# Antibody Fv designs against a PepSY domain-containing protein from Devosia

Target sequence: MTAIGILISLPTQAVESQAVSMSFEACLAKIRSTAAQLGMAPINIAETNDLRMVRFPTSDGSVLITCSRPDGKMVVTKSD

Starting Fv, numbered sequentially along each chain: VH: EVQLQESGPSLVKPSQTLSLTCSVTGDSITGYLWSWIRKFPGNKLEYMGYIFDSSTAGYHPSLKSRISITRDTSKNQHYLQLSSVTTEDTATYYCANFHLTYWGEGTLVTVSA VL: DIVLTQSPATLSVTPGDSVSLSCRASQSVYQDLHWYQQKSHESPRLLIKYATKLVSGIPSRFSGSGSGTDFTLSINSVETEDFGMYFCQQGAKLPFTFGGGTKLEIK

Predicted starting complex, target first:
Amino acid sequence: MTAIGILISLPTQAVESQAVSMSFEACLAKIRSTAAQLGMAPINIAETNDLRMVRFPTSDGSVLITCSRPDGKMVVTKSD
Amino acid sequence: EVQLQESGPSLVKPSQTLSLTCSVTGDSITGYLWSWIRKFPGNKLEYMGYIFDSSTAGYHPSLKSRISITRDTSKNQHYLQLSSVTTEDTATYYCANFHLTYWGEGTLVTVSA
Amino acid sequence: DIVLTQSPATLSVTPGDSVSLSCRASQSVYQDLHWYQQKSHESPRLLIKYATKLVSGIPSRFSGSGSGTDFTLSINSVETEDFGMYFCQQGAKLPFTFGGGTKLEIK
Repeated sequence: MTAIGILISLPTQAVESQAVSMSFEACLAKIRSTAAQLGMAPINIAETNDLRMVRFPTSDGSVLITCSRPDGKMVVTKSD
Repeated sequence: EVQLQESGPSLVKPSQTLSLTCSVTGDSITGYLWSWIRKFPGNKLEYMGYIFDSSTAGYHPSLKSRISITRDTSKNQHYLQLSSVTTEDTATYYCANFHLTYWGEGTLVTVSA
Repeated sequence: DIVLTQSPATLSVTPGDSVSLSCRASQSVYQDLHWYQQKSHESPRLLIKYATKLVSGIPSRFSGSGSGTDFTLSINSVETEDFGMYFCQQGAKLPFTFGGGTKLEIK
């Protein structure tokens, strides 16, 4: 419970995101290595030639990995 | 604290383009995915689509011929355009983050002659 | 698209009652089922994420259960502030979809 007061308000955390430039193929490889490291298959939220979006459910949260071919980026989004 | 606020006209005529702005404060929009949702009269919610960076957007299949979601990072805003509107597009429009944990206040858009 | 069917459409209760709201998915959504409350003239408020995880700041009288296709939101000892609309939303596959809602109203 976030205390209401003048000193500290613990914000509801915005989605933590980190973007890394990489090729789509390298991003897919990162998804595969993450699956191996965690010992689980992710949930495939979207899969097209230009986009892959997967979620890894973890015991302490959730990790979303988004690969974009047009943007040349991987975005890792974490939530508690 | 992240806050979102929709703005734009509340009345749009049929066949025109509905244009809405989502202003984000409390964090940069860069590196995040942002969503648009609408709520029809009768409490039906529809996920309209998302924007990831300037080059990647995804849209509900029923809207893909008429919808555009774009952004301007210098203004920390993202935008919804819905063309060729009809009265069936009357709804309250919300912007939200991708995981739908932060929602704007919503803006009612009425499509009427 | 994944269809979410909520039941009942309306649930009339007296404050203090305990209730359960159902959401059924047309195909497995794993644990990626979220519950929202929406009161009149307000934006949806996330209550439960990933089927069972209570969101920070939400009263502990709310709880969620289920996986796959059958999900339940439970409210233990409904309070007057709890009346309003409740929606489920699946996040397992784009496009994300919402249930038709359950209206929780005072008897």

All structures and effects reported here came from computational prediction, not from measurement.

## Heavy F52Y

The replacement F52Y in heavy CDR-H2 was predicted to destabilize the complex severely. Phe52 had rested against Ser68, Asp71, Lys73 and Val75 of the target. With tyrosine, the model could not place the antibody reliably, so no new contacts could be read. Tyrosine adds only a hydroxyl at the tip of the ring, which may have lacked room or a hydrogen-bond partner there. The starting design remained the parent sequence.

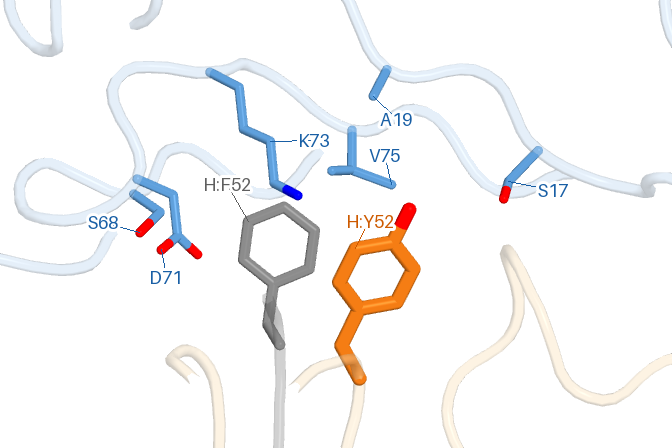
Heavy F52Y near target Ser68, Asp71, Lys73 and Val75, with the old side chain in gray, the new one in orange and target residues in blue. Each close-up shows one of several predicted models, with close polar atoms joined by dashes; some don't hold up in repeat predictions, and the text doesn't count them.

## Heavy H99E

With H99E in heavy CDR-H3, the modelled interaction got much stronger. His99 had touched target Thr77, whereas Glu99 lay against Val15. The light chain also adjusted: Tyr50 reached target Gly61, Lys53 hydrogen-bonded to the backbone of target Ser59, and Lys49 exchanged its salt bridge with target Asp80 for a hydrogen bond to that residue's backbone.

A glutamate touching a valine hardly explained so large a gain. Better seating of the light chain may have contributed, as may a negative charge in the vicinity of target Arg55, although this model showed no salt bridge between that arginine and Glu99. This design became the parent sequence.

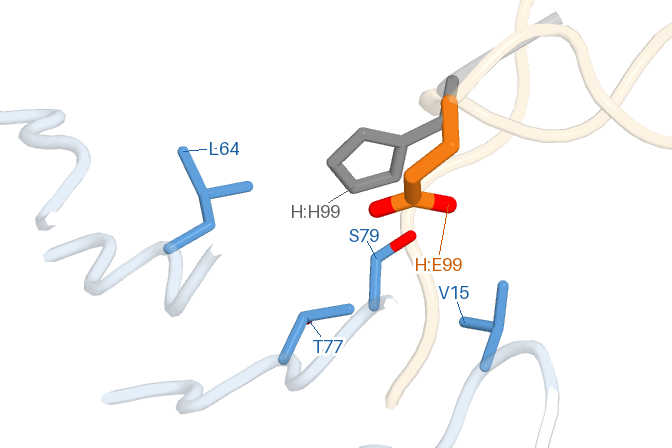
Heavy H99E with target Val15, Leu64, Thr77 and Ser79.

## Heavy G31A

G31A in heavy CDR-H1 was predicted to be neutral. Glycine and alanine made the same backbone hydrogen bond to target Ser17. Such a bond needs no particular side chain, and the added methyl group found no contact of its own. The parent sequence kept Gly31.

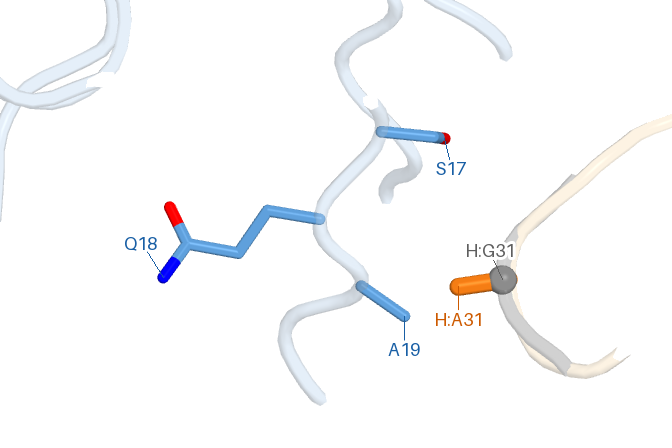
Heavy G31A beside target Ser17, Gln18 and Ala19.

## Light A92T

The design carrying A92T in light CDR-L3 scored below the parent sequence. Ala92 had only grazed target Ile43, Asn44 and Ile45. Threonine made firmer contact with Ile43, but light Asp32 lost its close packing against target Arg55. The larger, beta-branched side chain may have shifted the neighbouring loop, costing more at the arginine than it gained at the isoleucine. Ala92 was retained.

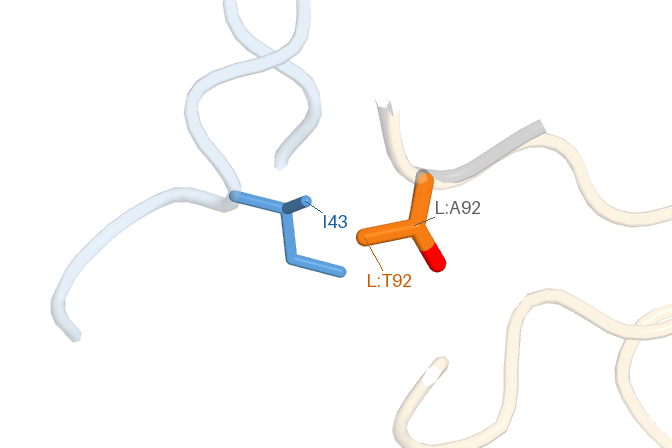
Light A92T next to target Ile43.

## Heavy F52I

F52I in heavy CDR-H2 was predicted to stabilize the complex. In the parent sequence, the phenylalanine ring touched target Ser68, Asp71 and Val75, while isoleucine settled against Thr66 instead. Heavy Asp53 gained contact with target Ala19 and no longer sat close to the like charge of target Asp71. Heavy Ser55 lost contact with target Pro70.

Taken with the tyrosine result, this suggested a site with limited room, where a compact hydrophobic side chain let the loop settle and eased repulsion between the aspartates. The design with H99E and F52I became the parent sequence.

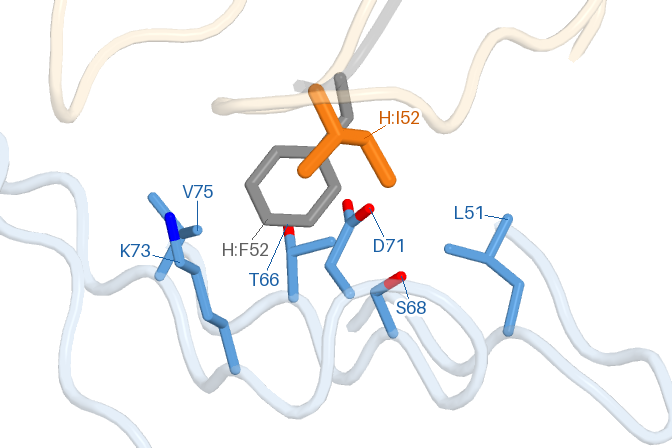
Heavy F52I among target Thr66, Ser68, Asp71, Lys73 and Val75.

## Heavy F98L

F98L in heavy CDR-H3 left the modelled interaction essentially unchanged. Phe98 had covered target Met53 and Leu64, a hydrophobic patch on the strands, and leucine reached only Met53. Meanwhile, heavy Leu33 met target Thr66 and heavy Tyr102 hydrogen-bonded to the backbone of target Val15, perhaps making up for the smaller side chain. The replacement was not carried forward.

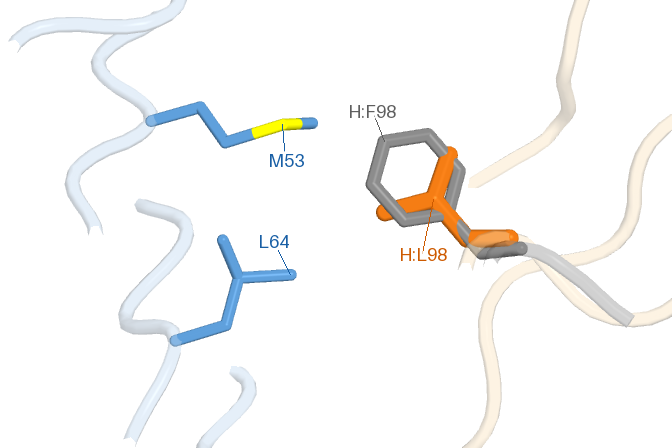
Heavy F98L facing target Met53 and Leu64.

## Heavy T56N

The design with T56N in heavy CDR-H2 scored about level with the parent sequence. Thr56 had hydrogen-bonded to target Ser68 and Asp71. Asparagine kept the bond to Ser68, gave up the one to Asp71 and leaned against Pro70. Either small polar side chain appeared to suit the edge of this target loop, and Thr56 stayed.

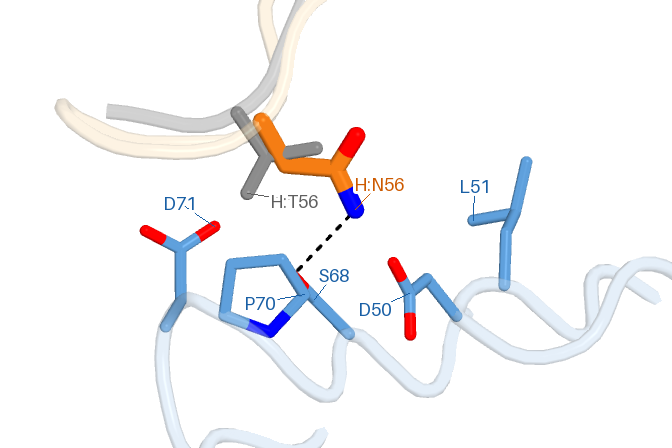
Heavy T56N with target Ser68, Pro70 and Asp71.

## Heavy Y32V

Y32V in heavy CDR-H1 was predicted to be deleterious. Tyr32 had stretched along target Val15, Glu16 and Ser17, whereas valine touched Ser17 and Val75. Heavy Gly31 lost its backbone hydrogen bond to Ser17, and heavy Asp53 left target Ala19 and again approached the negative charge of Asp71. Light Tyr50 also lost a hydrogen bond to target Arg55, while heavy Ile52 gained contact with target Met53.

The broad ring probably held this target strand against CDR-H1 in a way that a short side chain could not. The parent sequence kept Tyr32.

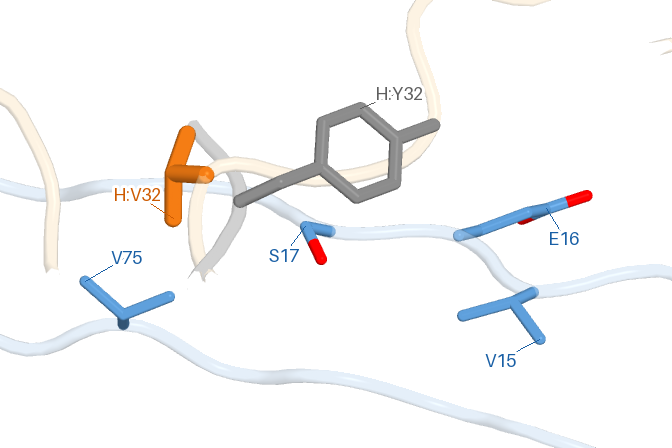
Heavy Y32V alongside target Val15, Glu16, Ser17 and Val75.

## Heavy S54D

S54D in heavy CDR-H2 had no clear effect on predicted stability. Ser54 had hydrogen-bonded to target Asp71, and aspartate made only glancing contact with it. A lost bond and an added like charge might have been costly, but the side chain may have been free to turn toward solvent. Ser54 was kept.

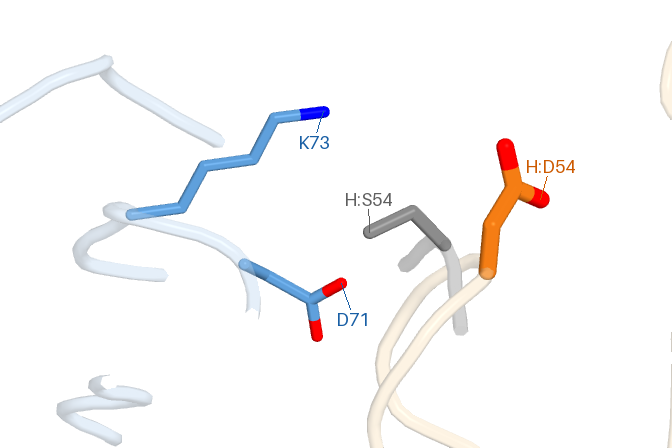
Heavy S54D near target Asp71 and Lys73.

## Light D32W

The modelled interaction got weaker with D32W in light CDR-L1. Asp32 had lain against target Arg55 and formed a salt bridge with it. Tryptophan spread across Ile43, Arg55, Pro57, Gly61 and Ser62 but could not pair with the charge. Light Tyr50 lost its packing against Arg55 and its hydrogen bonds to Arg55 and Ser62.

Heavy Glu99 took up a salt bridge with Arg55, yet neither this nor the wider contact compensated. The arginine seemed better served by a small acid than by a bulky ring that disturbed its other partners. Asp32 remained.

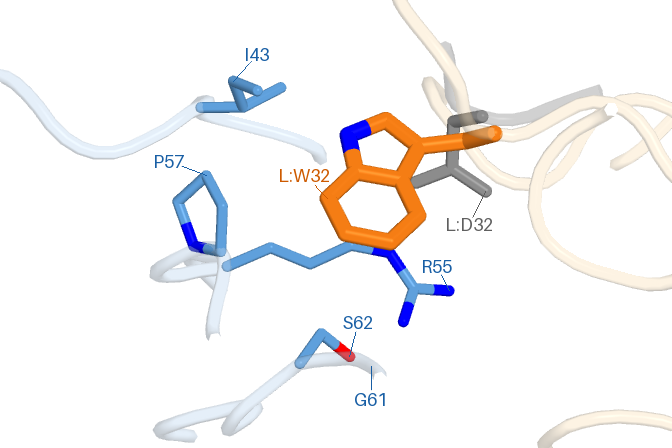
Light D32W with target Ile43, Arg55, Pro57, Gly61 and Ser62.

## Light Y50F

Y50F in light CDR-L2 was neutral in the prediction. Removing the hydroxyl abolished hydrogen bonds to target Arg55 and Ser62, but the ring stayed against both and also touched Gly61. Packing thus appeared to matter more here than the hydroxyl, which suggested that losing these bonds was not the main cost of Y32V or D32W. Tyr50 stayed in the parent sequence.

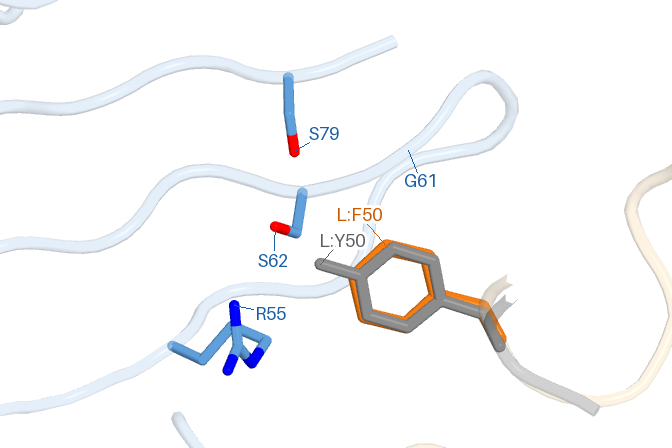
Light Y50F beside target Arg55, Gly61 and Ser62.

## Heavy F98I

With F98I in heavy CDR-H3, the design scored neither clearly above nor below the parent sequence. Isoleucine kept phenylalanine's contact with target Leu64 and lost Met53, the reverse of leucine. Heavy Leu33 and Ile52 gained contact with target Thr66 and Ser68, respectively, and heavy Glu99 formed a salt bridge with target Arg55. Heavy Tyr32 drew away from target Glu16, and light Lys49 packed less closely with target Asp80.

The patch apparently accepted several hydrophobic shapes, with small adjustments around it. Phe98 was retained.

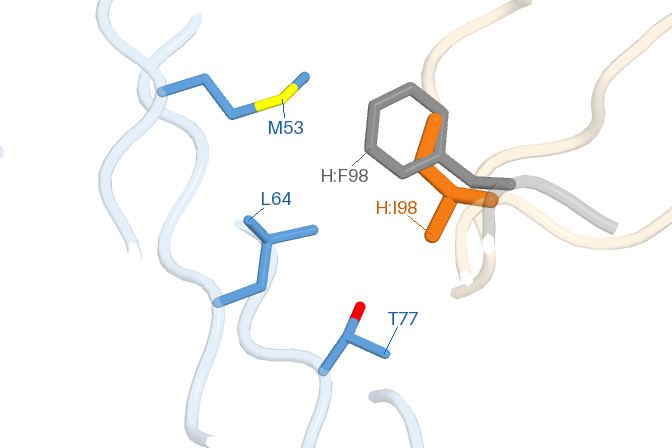
Heavy F98I with target Met53, Leu64 and Thr77.

## Light L94F

Predicted stability held steady with L94F in light CDR-L3. Leu94 had nestled against target Ile45 and Met53. Phenylalanine lost that packing but preserved the backbone-to-backbone hydrogen bond with Ile45, which may have been the more important feature. Light Tyr50 and Gly91 lost hydrogen bonds to target Arg55, while light Lys49 traded packing for a salt bridge with target Asp80 and heavy Thr56 moved against target Ser68. The replacement was not adopted.

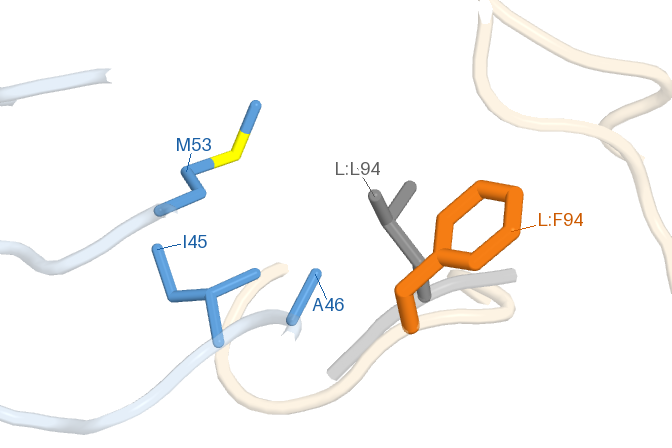
Light L94F near target Ile45, Ala46 and Met53.

## Light V55T

V55T in light CDR-L2 made no appreciable difference to the modelled interaction. Val55 had only brushed target Gln13, and the similarly shaped but more polar threonine had no consistent contact. Light Lys49 gained a salt bridge with target Asp80, and light Tyr50 lost its hydrogen bond to target Arg55. The position seemed too peripheral to matter much, and Val55 was kept.

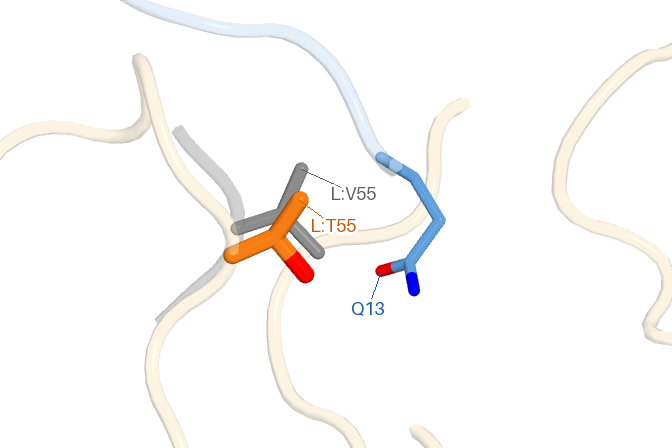
Light V55T and target Gln13.

## Heavy T101N

T101N in heavy CDR-H3 scored on a par with the parent sequence. Thr101 had made marginal contact with target Val15, while asparagine lay against Gln13 and light Lys53 gained contact with target Asp60. These contacts with target loops at the rim probably buried too little surface to help. Thr101 remained.

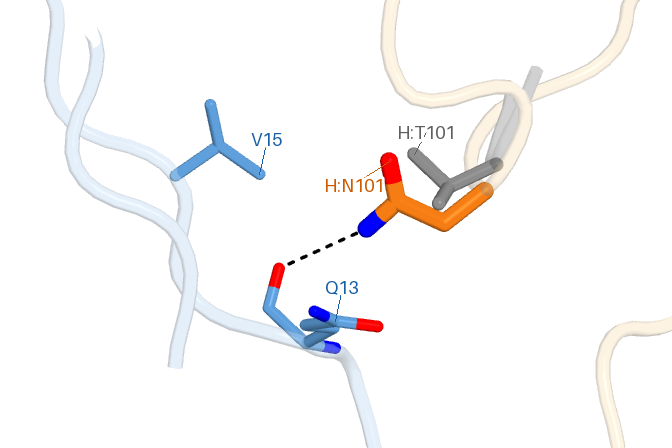
Heavy T101N near target Gln13 and Val15.

## The final design and what the predictions favored

The best design combined heavy H99E and F52I with an unchanged light chain. It scored far above the starting design, and its interface was modelled with confidence.

Final sequence: VH: EVQLQESGPSLVKPSQTLSLTCSVTGDSITGYLWSWIRKFPGNKLEYMGYIIDSSTAGYHPSLKSRISITRDTSKNQHYLQLSSVTTEDTATYYCANFELTYWGEGTLVTVSA VL: DIVLTQSPATLSVTPGDSVSLSCRASQSVYQDLHWYQQKSHESPRLLIKYATKLVSGIPSRFSGSGSGTDFTLSINSVETEDFGMYFCQQGAKLPFTFGGGTKLEIK

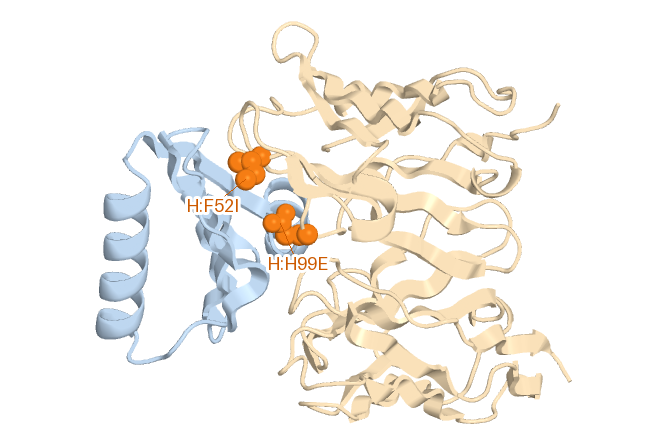
The whole final complex, with the target in pale blue, the antibody in pale orange and the side chains that differ from the start as orange spheres.

On the heavy chain, the predictions favored a compact hydrophobic residue at 52 against target Thr66, and a broad ring at 32 along target Val15 to Ser17. Glutamate was strongly favored over histidine at 99, although it held no steady contact in the final model. Position 98 accepted each hydrophobic residue tried against target Met53 and Leu64. Heavy Asp53 paired with target Lys73, and the small polar residues at 54 to 56 hydrogen-bonded to target Asp71, with the individual bonds from 54 and 56 appearing dispensable.

On the light chain, the predictions favored an acid at 32 for target Arg55 and a small residue at 92. Either aromatic ring tried at 50 served against Arg55 and Ser62, and position 94 kept its backbone bond to target Ile45 with either leucine or phenylalanine.

The replacements to avoid, by these predictions, were tyrosine at heavy 52 above all, valine at heavy 32, and the added bulk at light 32 or 92 that disturbed packing around target Arg55.